# Fitting an antibody Fv to a DUF7660 domain

The target, a DUF7660 domain-containing protein from Gammaproteobacteria, poses a problem of mixed chemistry. Acidic and basic side chains lie among aromatic and aliphatic ones, spread over helices and loops. A binder has to complement both signs of charge and cover the nonpolar patches without leaving polar groups buried and unpaired.

Target sequence: MERDVIRREVKSKDDFICFLTALMSDLQAHPDSWKNTDLTSFLRAMSSWVEDMGSFYLDESGNQKDITWQVFADMLSIARVYE

Starting heavy and light variable domains: VH: EVQLVQSGAEVKKPGASVKVSCKASGYTFTSYYIYWVRQAPGQGLEWIGEIDPENGETNFNEKFKSRATLTVDTSTSTAYLELSSLRSEDTAVYYCARGGRRGYWGQGTLVTVSS VL: DIQMTQSPSSLSASVGDRVTITCKASQNIYDMLAWFQQKPGKAPKGLIYSASFPTSGVPSRFSGSGSGTDFTLTISSLQPEDFATYYCQQFYSNQRTFGQGTKVEIK

Here is the predicted structure of the unmutated complex.
Amino acid sequence: MERDVIRREVKSKDDFICFLTALMSDLQAHPDSWKNTDLTSFLRAMSSWVEDMGSFYLDESGNQKDITWQVFADMLSIARVYE
Amino acid sequence: EVQLVQSGAEVKKPGASVKVSCKASGYTFTSYYIYWVRQAPGQGLEWIGEIDPENGETNFNEKFKSRATLTVDTSTSTAYLELSSLRSEDTAVYYCARGGRRGYWGQGTLVTVSS
Amino acid sequence: DIQMTQSPSSLSASVGDRVTITCKASQNIYDMLAWFQQKPGKAPKGLIYSASFPTSGVPSRFSGSGSGTDFTLTISSLQPEDFATYYCQQFYSNQRTFGQGTKVEIK
Repeated sequence: MERDVIRREVKSKDDFICFLTALMSDLQAHPDSWKNTDLTSFLRAMSSWVEDMGSFYLDESGNQKDITWQVFADMLSIARVYE
Repeated sequence: EVQLVQSGAEVKKPGASVKVSCKASGYTFTSYYIYWVRQAPGQGLEWIGEIDPENGETNFNEKFKSRATLTVDTSTSTAYLELSSLRSEDTAVYYCARGGRRGYWGQGTLVTVSS
Repeated sequence: DIQMTQSPSSLSASVGDRVTITCKASQNIYDMLAWFQQKPGKAPKGLIYSASFPTSGVPSRFSGSGSGTDFTLTISSLQPEDFATYYCQQFYSNQRTFGQGTKVEIK
């Protein structure tokens, strides 16, 4: 079975809760698929990703777009490995 | 604006050493790894190693480990690659790149090793 | 070391074509693969991180897929500015390795 926690569709609160559960299980089952396994490195990776994707999160007027459940899930997924 | 500006081209003889600089600006220097990659003429990309400016820790391609040194100077936001015991096959363009693997690469430094 | 093998080594295609480039790892690397584009005389630039996440500013016609050992970069409608060499790189191992590159030429 292919690991698909990385790019799940996450469109609701319930989807996001399921995503978080799957993400925790992935860390336990596949720790070698994570570069950032401590809280500090994980948060640093998330911060760095958001900084690098800054214009992606802006509308045409330069205002911050709302953070969707999918955007939040993607940030968490990439934080496992973003260096 | 994120920028990585590398030192100029070098011509060296076999057995010499070269030190390439990479000055970073437009971001918090210690927050991102610096990667070094080279490309011989007409060839593909070859990873040399990486350094974490936060703590100076390095990780090297085994091929280069005995000859390469990576350092940083956080006061000038500059990373350095030094490659010793140069051979003609070390002729290449040497690139630095910021972590995150986005399009933040230096312009490249041509190092030519010839007799 | 983990060997990364790209296919094809080169290709020619027309503007508007769908282009698919593959990258095979010699062992499981999970999703720890990045794609880069390099235009002649220029430094490479990142396109796709972690197999499927486009970096900022990458046109929507570029997409990445795959996990484990088999990965694909797709350009859904080739444009003249996509003439370049494309590289995959695994970052699962501390010994990072690039694929040999795929040169894309526009007819």

Numbering runs sequentially along each chain. Every structure and outcome here is a computed prediction about the interface, and nothing has been measured. Each candidate is built on the best design so far, called the baseline, and compared with it.

## The light-chain loops

What does light R96K do to the predicted strength of the complex? Nothing notable. This CDR-L3 arginine forms a salt bridge with target E83 while sitting near the like-charged target K35. Lysine loses the bridge and keeps the awkward neighbour, but new contacts from heavy S31 and R101 may compensate. The baseline stays.

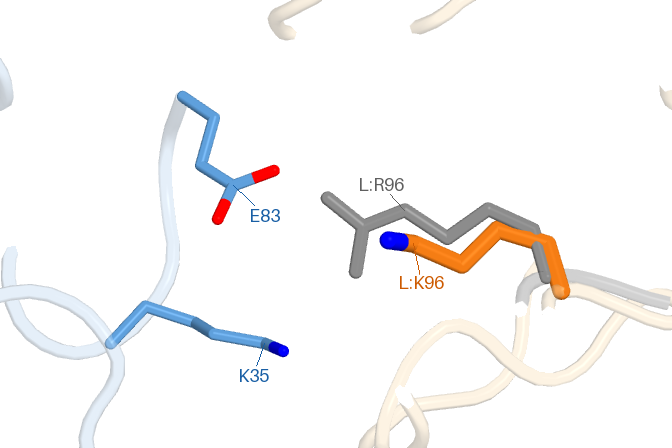
Light R96K beside target K35 and E83, with the old side chain gray, the new one orange and target residues blue. Dashes in these pictures mark polar contacts in a single prediction; the text counts only contacts that most of the models share.

Is light S56H a help, a hindrance or neither for predicted binding? Neither, really. In CDR-L2, serine hydrogen-bonds to target S55 and rests against target M53. Histidine keeps the hydrogen bond and shifts its packing to target S55, apparently an even trade, so serine remains.

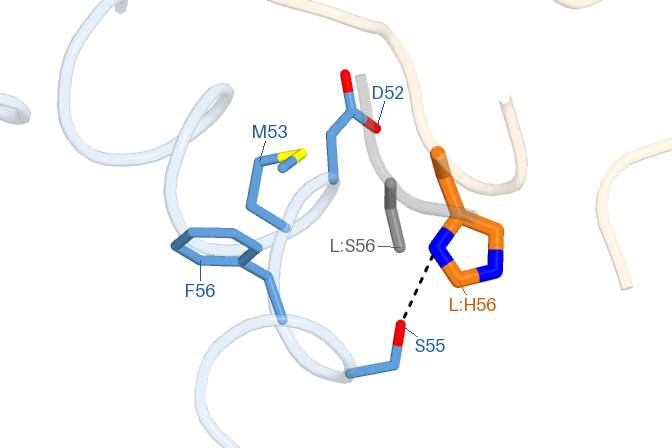
Light S56H with target D52, M53, S55 and F56.

Does light Y30S + N94F give the target a stronger predicted partner? No, a far weaker one, which is discarded. Light Y30 in CDR-L1 lies against target R3, H30, D32 and S33 and hydrogen-bonds to target D32, whereas light N94 in CDR-L3 has no stable contact. The candidate cannot be placed reliably on the target. Losing the broad ring is a plausible cause, though the added phenylalanine could also be responsible.

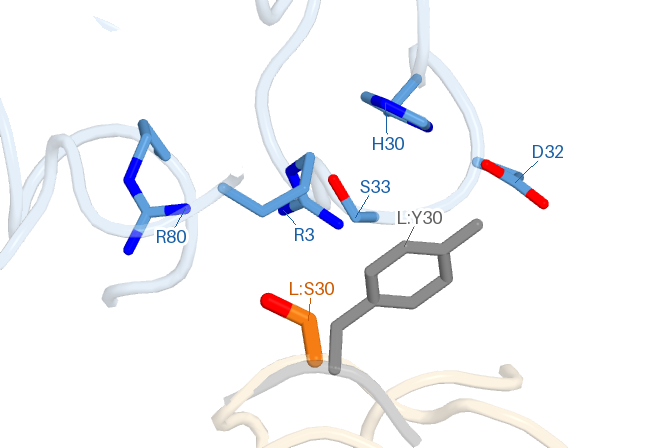
Light Y30S with target R3, H30, D32, S33 and R80.

Is heavy E54L + light F91D enhancing, neutral or detrimental for modelled affinity? Detrimental, so the baseline holds. Heavy E54 in CDR-H2 only grazes target R44. Light F91 in CDR-L3 covers target V81 and hydrogen-bonds to target K35 through its backbone. The candidate's binding geometry is uncertain, but a carboxylate would be a poor neighbour for valine.

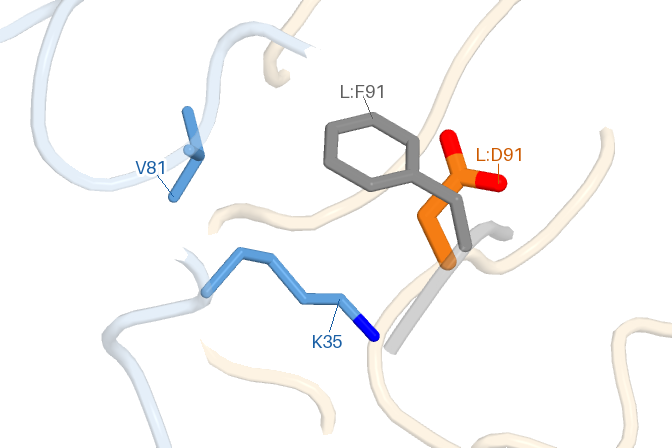
Light F91D with target K35 and V81.

## CDR-H1, CDR-H2 and the flanking light chain

Is heavy Y32K + E54L worth synthesizing for tighter binding? Yes, likely worth it: predicted binding improves, and this becomes the baseline. Heavy Y32 in CDR-H1 packs against target S48 and hydrogen-bonds to target E51. Lysine instead forms salt bridges with both E51 and D52 of the target and hydrogen-bonds to its S48, a natural match for this acidic stretch of helix.

Meanwhile, heavy L54 settles against target R44, and heavy S31 gains a hydrogen bond to target E51. The two substitutions share the credit, although the result suggests that light F91D was the liability in the previous candidate.

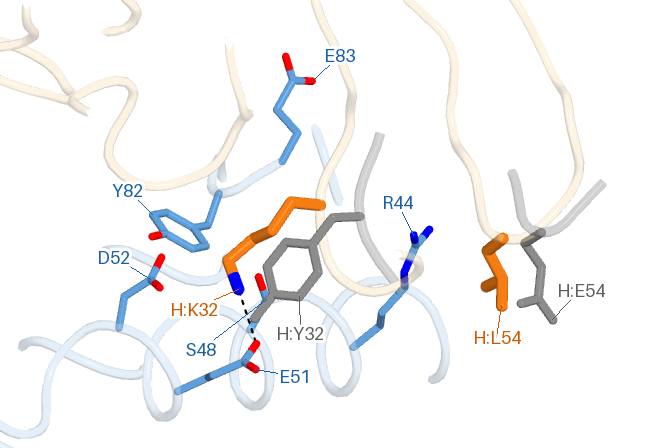
Heavy Y32K + E54L with target R44, S48, E51, D52, Y82 and E83.

How does heavy S31A + light F91W change the computed strength of the complex? Hardly at all, and it is not kept. Alanine gives up hydrogen bonds to target S48 and E51. Tryptophan retains the backbone bond to target K35, spreads over target K35, V81 and E83, and hydrogen-bonds to the target V81 backbone. Heavy R102 also loses its salt bridge to target E83, so gains and losses may cancel.

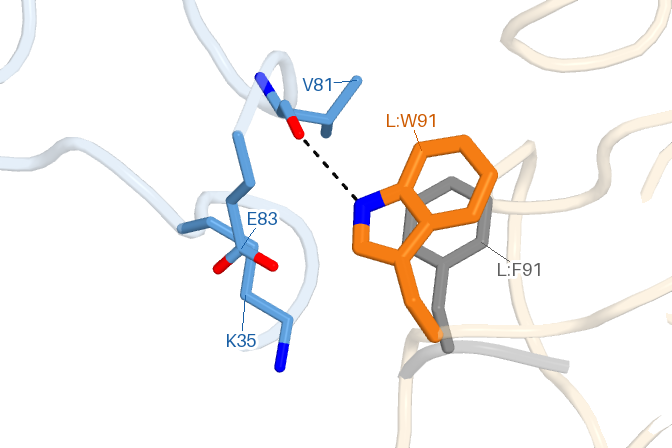
Light F91W with target K35, V81 and E83.

What is the verdict on heavy S31H alone? It is predicted neither to help nor to hinder. Histidine still hydrogen-bonds to target E51, but the backbone bond to target S48 disappears, as does heavy T28's bond to target E51. These bonds seem dispensable, and the baseline is unchanged.

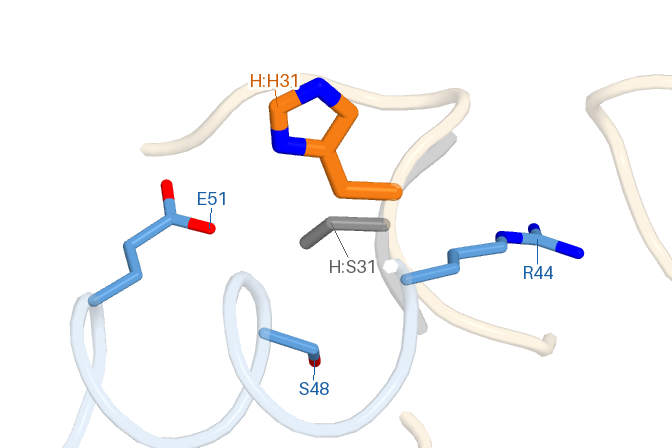
Heavy S31H with target R44, S48 and E51.

Does heavy Y35F + light Y30H make a stronger partner in the model? No, an equivalent one, which is set aside. Removing the heavy Y35 hydroxyl in CDR-H1 removes a hydrogen bond to target E83. Light H30 keeps only the packing on target S33, and both light Y30's and light Y92's bonds to target D32 are lost. The full spread of tyrosine contacts therefore looks unnecessary, at least with a ring still at light position 30.

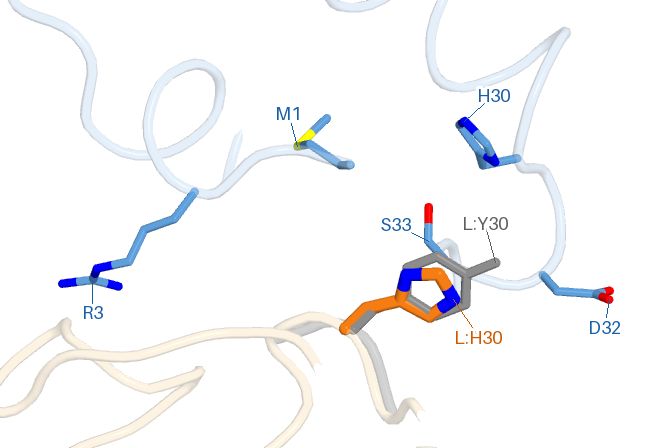
Light Y30H with target M1, R3, H30, D32 and S33.

How should heavy S31A + L54N be classified for predicted affinity? As neutral, leaving the baseline in place. Alanine again drops the bonds to target S48 and E51, and asparagine merely brushes target R44, where leucine packs. Neither position appears decisive, which indirectly points to heavy K32 as the larger part of the earlier gain.

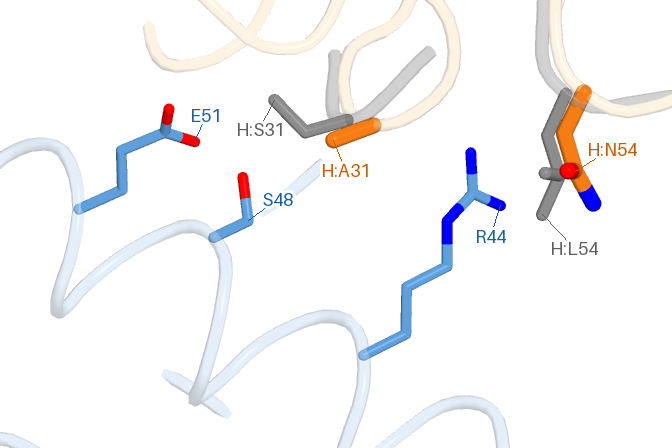
Heavy S31A + L54N with target R44, S48 and E51.

Would heavy D52Y + light P54G be worth making? No, it is predicted to bind worse. In CDR-H2, tyrosine replaces a salt bridge to target R44 with packing alone. In CDR-L2, proline skims target F56 and glycine skims target M53. Heavy T28, T30 and S31 each lose a hydrogen bond as well. The missing charge pair is a likely cost, though glycine may also loosen its loop.

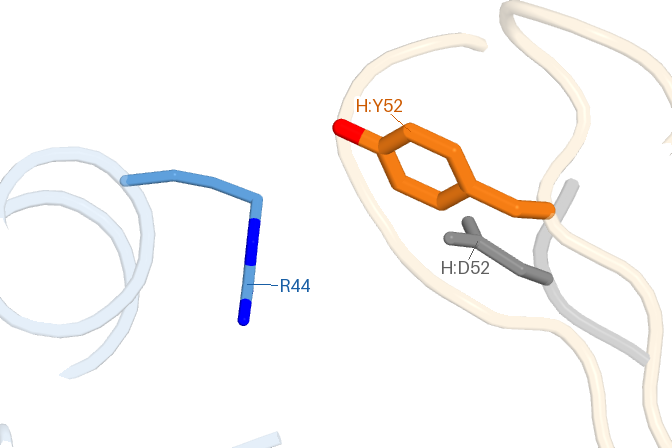
Heavy D52Y with target R44.

## The target's charged helix and the loop around its K35

What does heavy R98K + light M32N do to the modelled complex? It strengthens it, and both substitutions enter the baseline. At the base of CDR-H3, lysine preserves arginine's salt bridge to target D52. In CDR-L1, methionine's packing on target S33, W34, K35 and V81 gives way to a hydrogen bond from asparagine to the target S33 backbone.

Heavy K32 now also packs against target D52, and light S50 hydrogen-bonds to target R80, while heavy Y35 and R102 lose their polar links to target E83. A small amide may suit this exposed loop backbone, but the contacts do not settle which substitution matters.

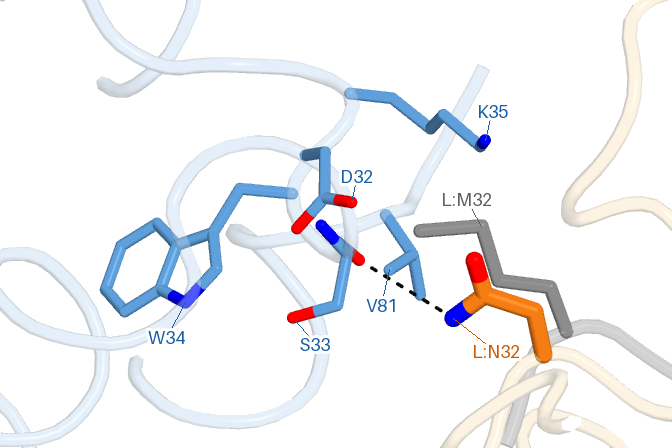
Light M32N with target D32, S33, W34, K35 and V81.

Does heavy Y33W + D52E help or hinder predicted binding? It is a hindrance and is dropped. Heavy Y33 in CDR-H1 packs against target E83 and shares a backbone hydrogen bond with it, while heavy D52 pairs with target R44. Neither replacement holds a lasting contact, and heavy T28 and T30 lose hydrogen bonds. Glutamate conserves the charge, so reach may matter, unless the bulkier tryptophan displaces both loops.

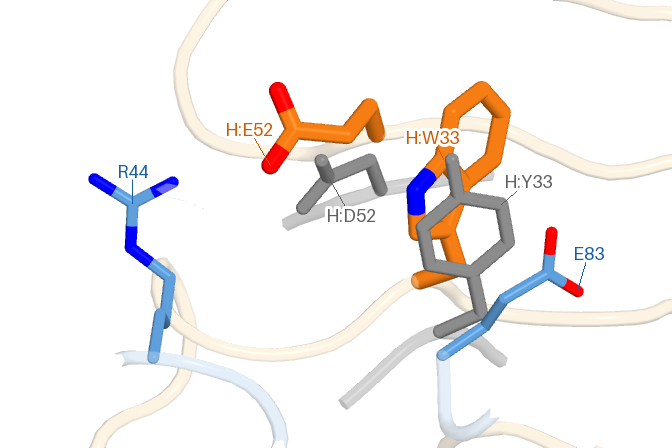
Heavy Y33W + D52E with target R44 and E83.

Is heavy D52Q + L54D expected to give the target a stronger partner? No, a weaker one, so the baseline stands. Moving the acid two positions along CDR-H2 does not recreate the salt bridge. Neither new residue engages target R44, and heavy T30's backbone bond to it is lost. A nearby negative charge seems to be no substitute for a well-placed one.

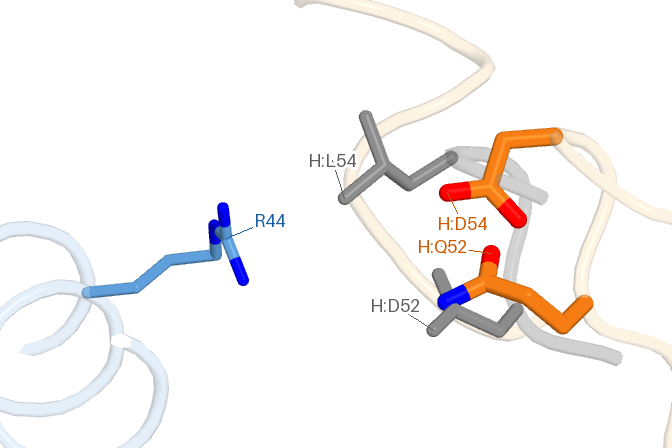
Heavy D52Q + L54D with target R44.

## CDR-H3 and the target's C-terminus

Which class of predicted effect does heavy R101N fall into? Enhancing, and it becomes the baseline. Arginine stretches across target W49, F56 and Y82, with a backbone hydrogen bond to the last. Asparagine keeps that bond and the packing on target Y82, and adds a second hydrogen bond to it. This lone substitution gains while touching fewer residues, perhaps because a compact polar group fits better than a long cation among aromatic rings.

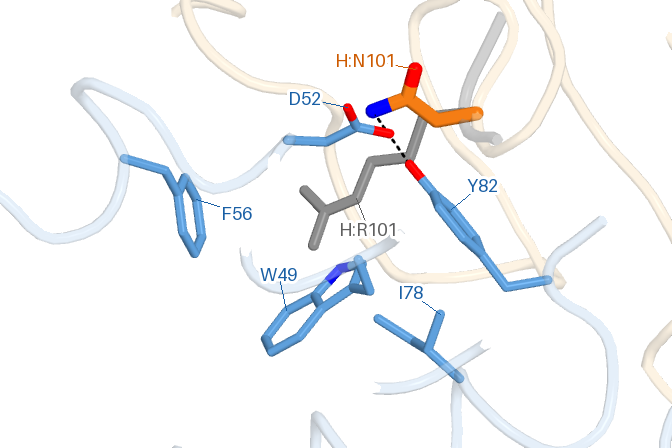
Heavy R101N with target W49, D52, F56, I78 and Y82.

Does heavy G100Q merit synthesis? No, the prediction is for weaker binding. Glycine hardly meets target Y82 and E83, whereas glutamine packs against both and hydrogen-bonds to the latter's backbone. However, heavy N101 loses its backbone bond to target Y82, and heavy K32 and Y33 each lose a hydrogen bond. Glycine probably provides the room or backbone shape that its neighbours need.

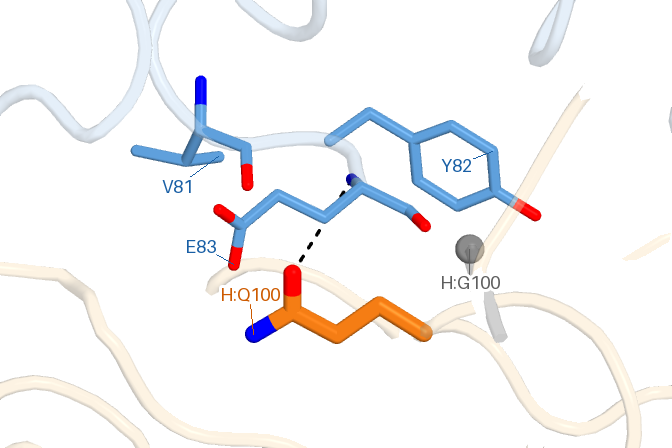
Heavy G100Q with target V81, Y82 and E83.

What happens to computed binding strength with heavy S31K + N101F? It weakens, and the baseline is retained. Lysine exchanges serine's hydrogen bond to target E51 for one to target S47. Phenylalanine packs against target I78 and Y82 but forfeits both hydrogen bonds to the tyrosine, and heavy K32 and Y33 lose contacts too. Because heavy position 31 tolerates other changes, phenylalanine is the likelier cause, though it is not tested alone.

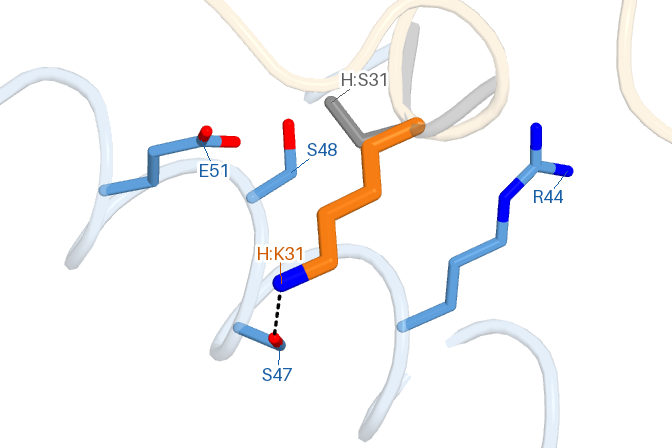
Heavy S31K with target R44, S47, S48 and E51.

Is heavy Y35D + N101D a predicted help or hindrance? Neither, so it is not adopted. Heavy Y35 is only marginally in contact with target E83, and its replacement makes no steady contact. Heavy D101 keeps the backbone bond and packing on target Y82, but loses the second hydrogen bond and sits near the like-charged target D52. Light R96 loses both its bridge to target E83 and its unfavourable proximity to target K35. The contacts do not fully explain why this costs so little.

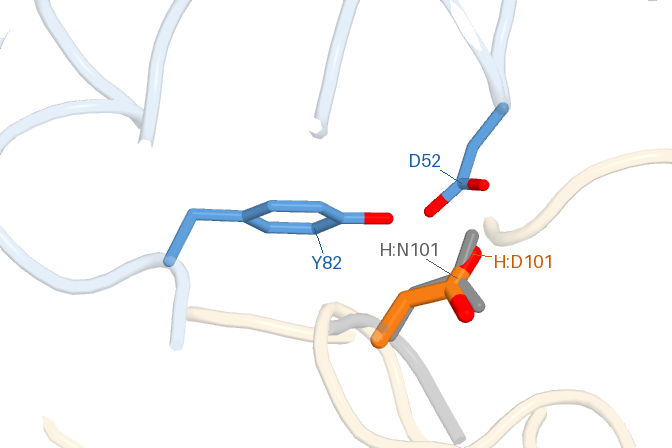
Heavy N101D with target D52 and Y82.

## What the target wants

The best design carries heavy Y32K + E54L + R98K + R101N and light M32N. It is predicted to bind far better than the starting Fv, with a confidently modelled interface.

Final sequences: VH: EVQLVQSGAEVKKPGASVKVSCKASGYTFTSKYIYWVRQAPGQGLEWIGEIDPLNGETNFNEKFKSRATLTVDTSTSTAYLELSSLRSEDTAVYYCAKGGNRGYWGQGTLVTVSS VL: DIQMTQSPSSLSASVGDRVTITCKASQNIYDNLAWFQQKPGKAPKGLIYSASFPTSGVPSRFSGSGSGTDFTLTISSLQPEDFATYYCQQFYSNQRTFGQGTKVEIK

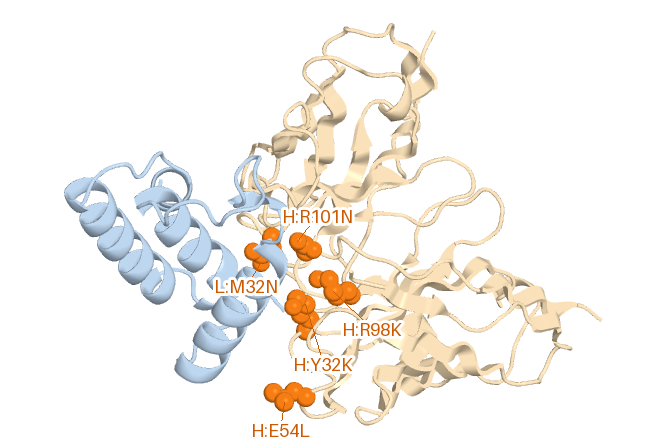
The final complex, with the target pale blue, the binder pale orange and side chains that differ from the start as orange spheres.

Along the target's charged helix, the predictions favor precisely placed opposite charges: lysine at heavy 32 for target E51 and D52, lysine at heavy 98 for target D52, and aspartate at heavy 52 for target R44. Every candidate that replaces this aspartate fares worse, though each carries a second substitution.

At the target's C-terminus, they favor glycine at heavy 100, a compact polar residue at heavy 101 against target Y82, and tyrosine at heavy 33 against target E83. Around target S33, K35 and V81, the favored arrangement has asparagine at light 32 and rings at light 30 and 91. Heavy 31, 35 and 54 and light 56 and 96 accept at least some alternatives.

The predictions argue against bulk at heavy 100 and, less directly, against phenylalanine at heavy 101, an acid at light 91, and light Y30S + N94F. Extra contacts offer no assurance of a gain here, especially when they displace a neighbour's hydrogen bonds.